# Substitutions in a nanobody directed at a PadR family regulator

The target was a PadR family transcriptional regulator from Alteromonadales.

Target sequence: MANKKSYLGEFEHLVLLSVMHLGEDAYGVTVRRHLKNTIDRDVSIGALYSTVERLEKKGLITSKKGEAKAERGGKAKRYFKLTSDGITNLKYTKDKLELMWEKLPDFFSMGAC

Starting nanobody, numbered sequentially along the chain: DVQLVESGGGLVQAGGSLRLSCAASGFTSSDPGQYWGRQAPGKGREWVSGIFEITGRKYYASSVKGRFTISRDNAKNTLYLQMNNLKPEDTALYYCVKEIAYDDFTGINVWGQGTQVTVSS

A model of the two together, with the target as the first chain:
């Protein structure tokens, strides 16, 4: 039961992937832009905020305020980073999804292997 | 006041190449996130390629990956897009975008006026 309940939801999975891609650039604005730009996923501020809070409560992500910079009005940004548990859960979910993608009928000439 | 000026567009045959430039001015850059977007006739704007500000990692829309290369010359404050193996579906107004983040989740985009790329079949 615990292993199946640790499976990431679809949006949680996307958020963790985005944070991993962004690395040190990962915060709310960049995550929302990355998902919109890369996969055309419109993400509301509220949806991202609540998902990040849930992921942080689960111990899959941490956040840290960056240094405020005067030239931009002095407001610090909350940067995100995956924890080791977050990386583990991301890999677990990826591996299971890959099993489901394997050997699909050759419908759209994607790499079925 | 932020200004973005694109250049390098034109008419090219399918399979050909073009290099776009975006000269940027009017901002102090601790975080100059810049991107290329495009708008085909009768379609909405779509994102093409970007560079992350801190890591410098480059990323691409699936439709252009392997054919387009983004780069940035920080000394000249200029963003480039090298477009190879152009196809008629690449025909669009190409524009660069500067994203300015005001807080964790809120940002504003500044758009250039664009440079036309037309790929004949």
């Amino acid at each position: 039961m615990a292993n199946k309940k640790s499976y990431l939801g679809e949006f949680e999975h996307l958020v963790l992937l985005s944070v991993m891609h962004l690395g040190e650039d990962a915060y709310g604005v960049t995550v929302r832009r990355h998902l919109k730009n890369t996969i055309d996923r419109d993400v509301s501020i509220g949806a991202l905020y609540s998902t990040v809070e849930r992921l942080e409560k689960k111990g899959l992500i941490t956040s840290k305020k960056g240094e405020a910079k005067a030239e931009r009005g002095g407001k610090a940004k909350r940067y995100f980073k995956l924890t080791s548990d977050g990386i583990t859960n991301l890999k677990y979910t990826k591996d299971k999804l890959e099993l489901m993608w394997e050997k699909l009928p050759d419908f759209f000439s994607m790499g079925a292997c | 006041d932020v200004q973005l000026v694109e250049s390098g567009g034109g008419l090219v045959q399918a399979g050909g190449s073009l290099r776009l430039s975006c000269a940027a001015s009017g901002f102090t850059s601790s975080d100059p996130g810049q991107y290329w977007g495009r708008q085909a006739p009768g379609k909405g704007r779509e994102w093409v390629s970007g560079i992350f500000e801190i890591t410098g990692r480059k990323y691409y829309a699936s439709s252009v990956k392997g054919r387009f290369t983004i780069s940035r010359d920080n000394a000249k404050n200029t963003l480039y897009l090298q477009m190879n193996n152009l196809k008629p579906e690449d025909t669009a107004l190409y524009y660069c975008v500067k994203e300015i983040a005001y807080d964790d989740f809120t940002g504003i985009n500044v758009w250039g006026q664009g440079t036309q790329v037309t790929v004949s079949s």

All structures and outcomes were computed, with each variant judged by scoring its predicted interface and none by experiment.

## A101T and F105Q

Predicted affinity fell when A101T and F105Q were introduced into CDR3 of the starting design, the initial baseline. A101 had rested on target Y27 and V29, and F105 had nestled among target G28, I45, L48 and Y49. The variant could not be placed with confidence. Glutamine probably suited that hydrophobic patch poorly, although its effect was not isolated.

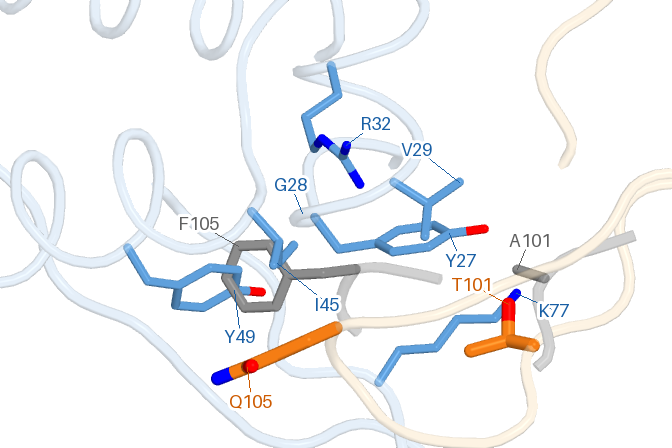
A101T and F105Q near target Y27, V29, I45 and Y49, with old side chains gray, new ones orange and target residues blue. The close-ups each come from a single predicted structure, whose polar contacts are dashed; the text counts only contacts that most of the models share.

## A101D and G107W

The pair A101D and G107W was predicted to diminish binding. Both original residues lay beside target V29, G107 only grazing it. No reliable geometry emerged, but a charge or a bulky ring may have been hard to accommodate there.

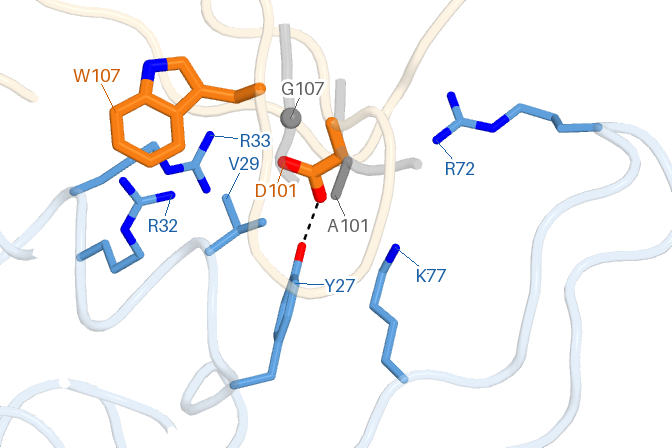
A101D and G107W beside target Y27, V29 and R33.

## Y59R

Y59R, in CDR2, was inferior to the baseline by the score. The tyrosine had only brushed target H34 and the arginine's position was uncertain, so the contacts did not explain the loss.

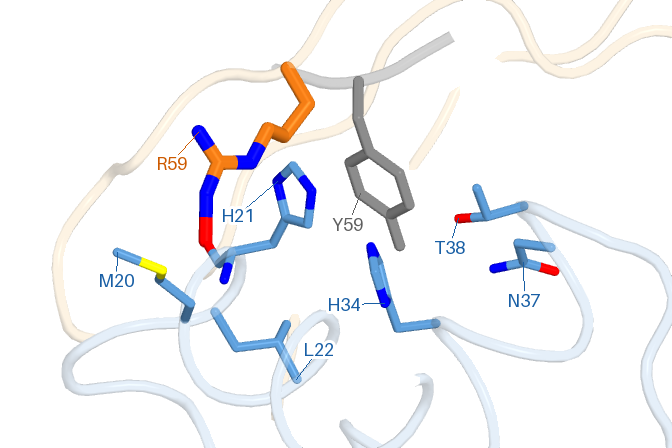
Y59R with target H34, N37 and T38.

## I54N and F105E

Together, I54N and F105E were predicted to destabilize the complex. I54 had lain against target E24 and D25, hydrogen bonding to D25 through its backbone. The new contacts were unresolved, though burying glutamate near target I45 and L48 would plausibly have been costly.

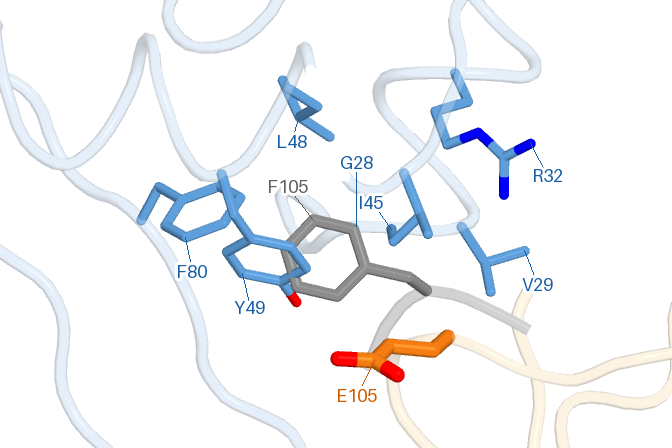
F105E among target G28, I45, L48 and Y49.

## S30E and I54R

The predicted effect of S30E with I54R was negative. S30, in CDR1, had hydrogen bonded to target E71, which a glutamate might repel. Arginine at 54 could in principle have complemented target E24 and D25, but no dependable model showed such a pairing.

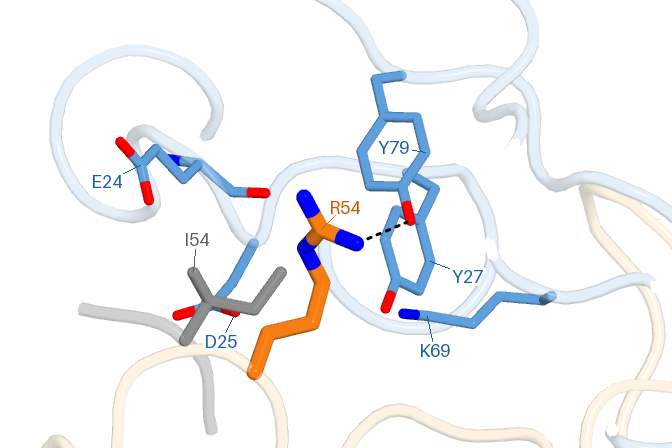
I54R near target E24, D25 and Y79.

## Y59T and D104W

Combining Y59T with D104W lowered predicted affinity. D104 had formed backbone hydrogen bonds with target G28 and V29, leaned on K77 and R78, and hydrogen bonded to the R78 backbone. Neither new residue was reliably located; tryptophan may have disrupted this polar network.

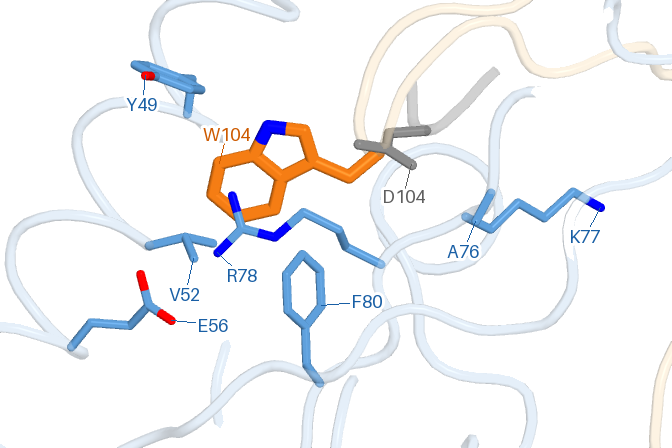
D104W with target Y49, K77, R78 and F80.

## F52R

F52R was predicted to diminish binding. This CDR2 phenylalanine had sat against target L22, D25 and H34. Arginine found no convincing placement despite the nearby acid, suggesting that ring packing mattered more here than complementary charge.

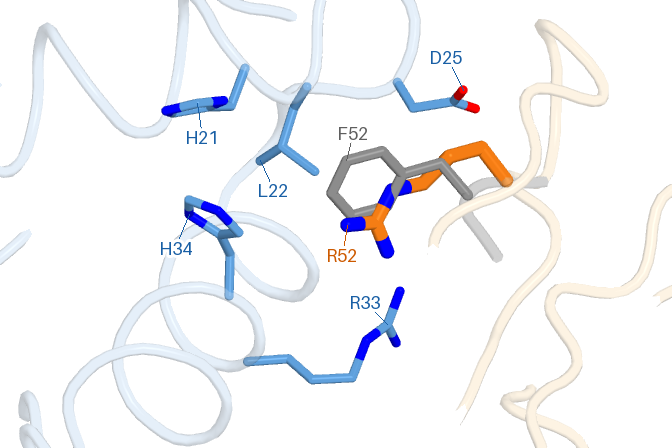
F52R beside target L22, D25 and H34.

## D31I and D104F

The variant carrying D31I and D104F was inferior by the score. It gave up the salt bridge from D31 to target R72, as well as the carboxylate beside target K77 and R78. Its binding mode was uncertain, and either lost charge could have contributed.

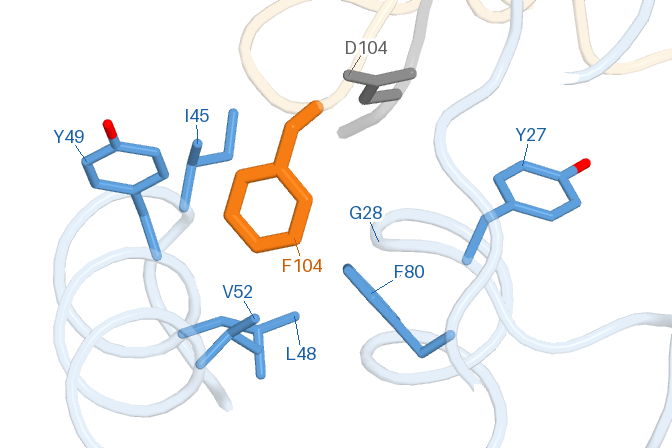
D104F near target G28, I45, L48 and Y49.

## T55I

With T55I, predicted affinity fell. T55 had hydrogen bonded to target D25 through both backbone and side chain. Isoleucine lacks the hydroxyl, a likely reason for the decline, although the model was too uncertain to confirm it.

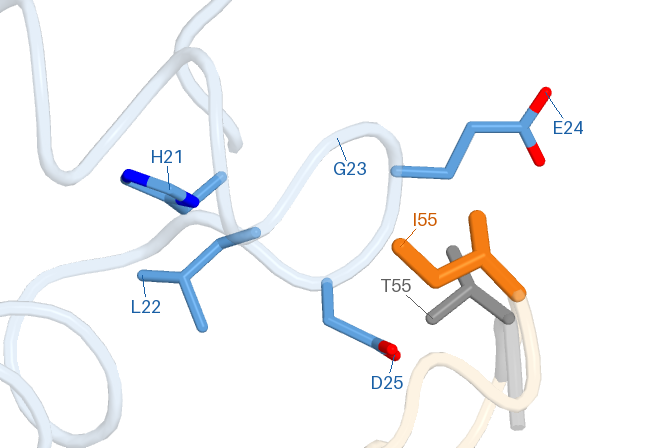
T55I alongside target G23, E24 and D25.

## F52N

F52N was predicted to destabilize the complex severely. No trustworthy arrangement was obtained, but a short amide presumably covered even less of target L22, D25 and H34 than arginine could.

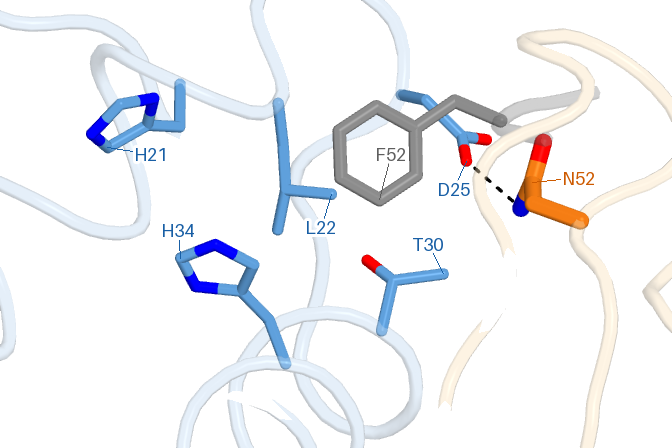
F52N with target L22, D25 and H34.

## Y59R, D104N and F105M

Y59R, D104N and F105M jointly had a negative predicted effect. They removed the charge near target K77 and the ring against target Y49, leaving the new contacts undetermined. Because Y59R had been unfavorable alone, the two CDR3 substitutions could not be judged.

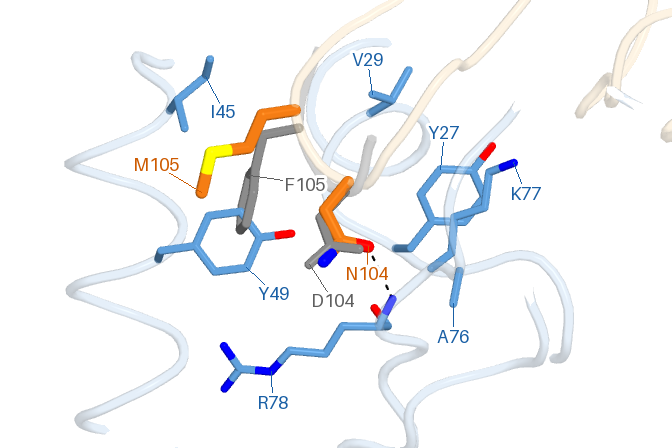
D104N and F105M near target I45, Y49, K77 and R78.

## S30D and P32A

Predicted affinity rose sharply with S30D and P32A in CDR1. Whereas S30 had bonded to target E71, D30 formed a salt bridge with target K77 and a hydrogen bond to the K75 backbone. A32 lightly touched target Y27, V29 and T30, where proline had made no steady contact. Charge pairing and a less constrained loop may both have helped. This variant became the baseline.

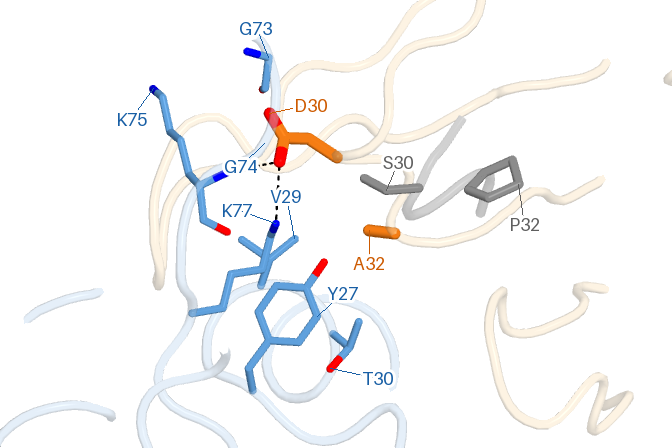
S30D and P32A near target Y27, K75 and K77, with the old binder superimposed on the new pose.

## Y102I

Y102I, in CDR3, was predicted to boost binding. Both side chains merely skimmed target K75, but elsewhere binder E53 gained packing and a salt bridge with target R72, and binder I54 reached target K69. The benefit therefore seemed indirect. I102 was carried forward.

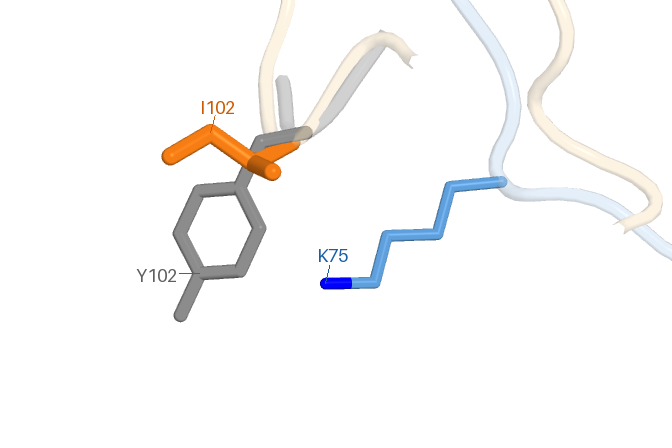
Y102I beside target K75.

## E99Y

E99Y left predicted affinity essentially unchanged. The CDR3 glutamate had contacted target V29 and formed a salt bridge with R33; tyrosine instead lay against target T30 and R33, while binder W47 and Y59 gained contact with target T38. Added packing apparently offset the lost ion pair. The baseline kept E99.

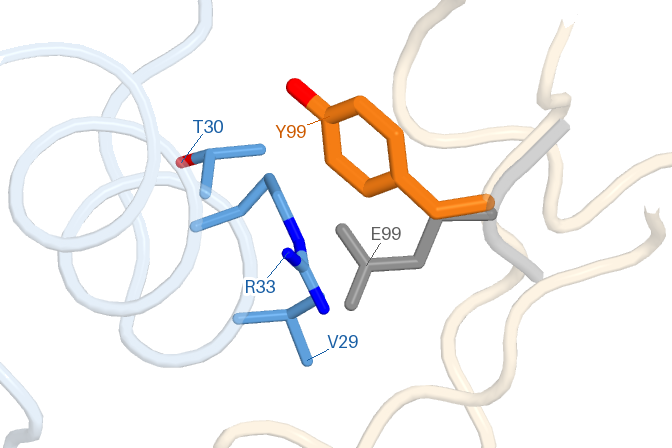
E99Y with target V29, T30 and R33.

## S29T, R57D and G107A

The step combining S29T, R57D and G107A was far inferior by the score. S29 had touched target G73 and hydrogen bonded to the G74 backbone, whereas T29 rested on target R72. D57 lost arginine's hydrogen bond to the target H21 backbone, and A107 pressed on target V29. Binder T28 gained a hydrogen bond to R72, but the contacts acquired with Y102I disappeared. No single substitution could be blamed.

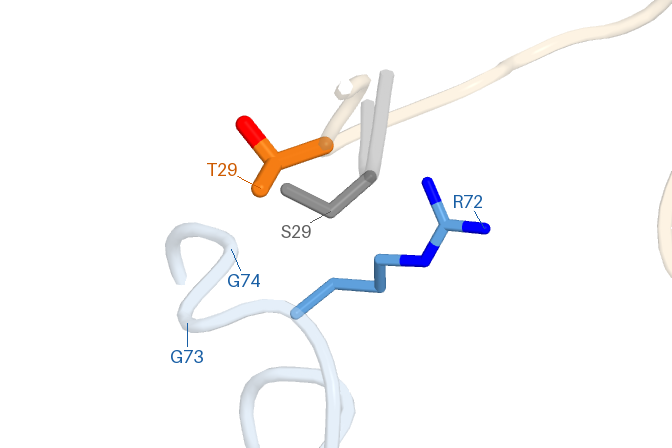
S29T near target R72, G73 and G74.

## D104L

D104L was predicted to diminish binding greatly. Leucine still lay against target K77 and R78, but lost aspartate's hydrogen bonds to G28, V29 and R78 and the salt bridge it made with target K65 in this baseline. The contacts acquired with Y102I again vanished. Aspartate thus appeared to hold the loop in register, consistent with the earlier variants at 104.

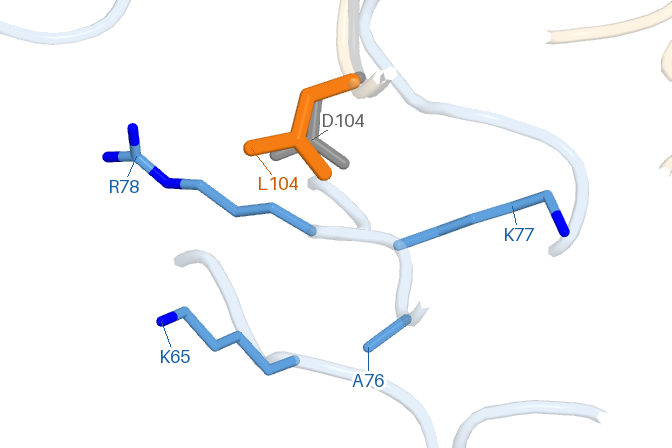
D104L among target K65, K77 and R78.

## F52W, E53P and N109Q

F52W, E53P and N109Q were together predicted to stabilize the complex. The larger W52 ring kept target L22, D25 and H34 and extended to T30 and R33. P53 rested on target D25, giving up glutamate's backbone hydrogen bond there and its salt bridge to R72, while position 109 stayed at the fringe of target R33. Binder R57 added a hydrogen bond to the target M20 backbone, and binder D30 and Y59 settled against target K77 and N37, respectively, although I54 left target K69. Broader aromatic coverage was a plausible but unisolated cause. All three substitutions entered the baseline.

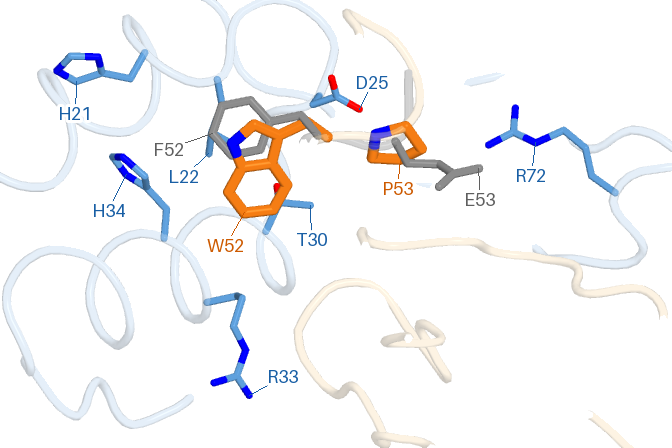
F52W and E53P with target L22, D25, T30, R33, H34 and R72.

## W52Y, I54N and G107A

With W52Y, I54N and G107A, predicted affinity fell steeply. Y52 no longer reached target R33 or H34. N54 added hydrogen bonds to target E24 and D25 but lost isoleucine's contact with Y79. A107 met target V29 as binder E99 and A101 lost it, suggesting that the added methyl group displaced its neighbors. The extra hydrogen bonds apparently did not repay the lost packing.

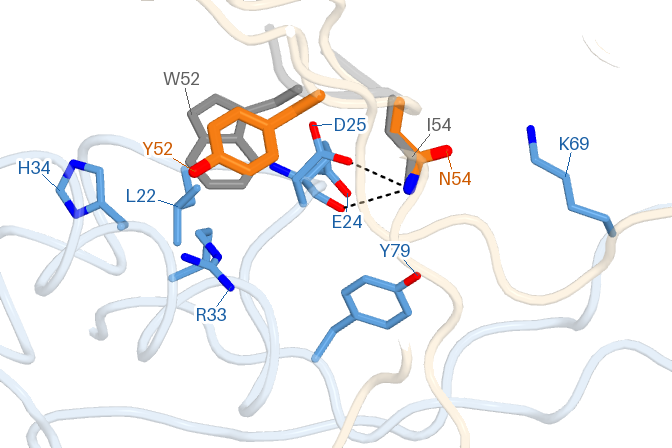
W52Y and I54N near target E24, D25, R33, H34 and Y79.

## The design with S30D, P32A, F52W, E53P, Y102I and N109Q

The best design overall carried these six substitutions and was far superior to the start by the score, with a confidently modelled interface.

Final sequence: DVQLVESGGGLVQAGGSLRLSCAASGFTSDDAGQYWGRQAPGKGREWVSGIWPITGRKYYASSVKGRFTISRDNAKNTLYLQMNNLKPEDTALYYCVKEIAIDDFTGIQVWGQGTQVTVSS

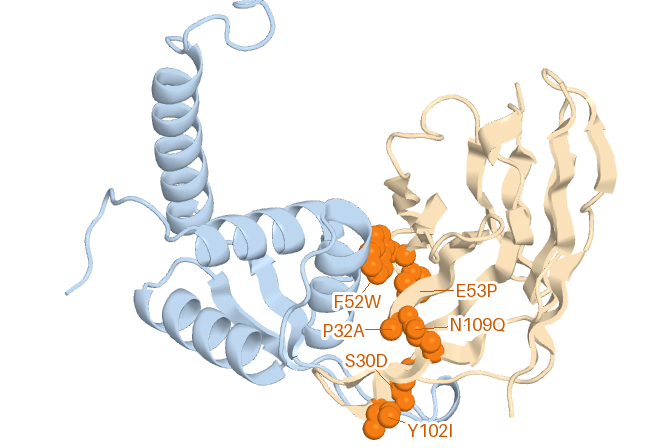
The whole final complex, with the target pale blue, the binder pale orange and side chains that differ from the start as orange spheres.

In CDR3, the predictions favored aspartate at 104, hydrogen bonded to the backbone of target G28, V29 and R78, and phenylalanine at 105 against target I45, L48 and Y49. Alanine at 101 and glycine at 107 appeared to suit the space around target V29, although these positions, like 105, were changed only in combinations. Position 99 accepted either glutamate or tyrosine against target R33.

In CDR2, they favored a large aromatic at 52, with tryptophan spanning target L22 to H34, followed by isoleucine at 54 and a hydroxyl at 55 beside target D25. The best design also kept R57 on the target backbone and Y59 against target H34 and N37. In CDR1, aspartate at 30, facing target K77, was favored together with alanine at 32.

The clearest changes to avoid were those predicted to be harmful alone: arginine or asparagine at 52, isoleucine at 55, arginine at 59 and leucine at 104.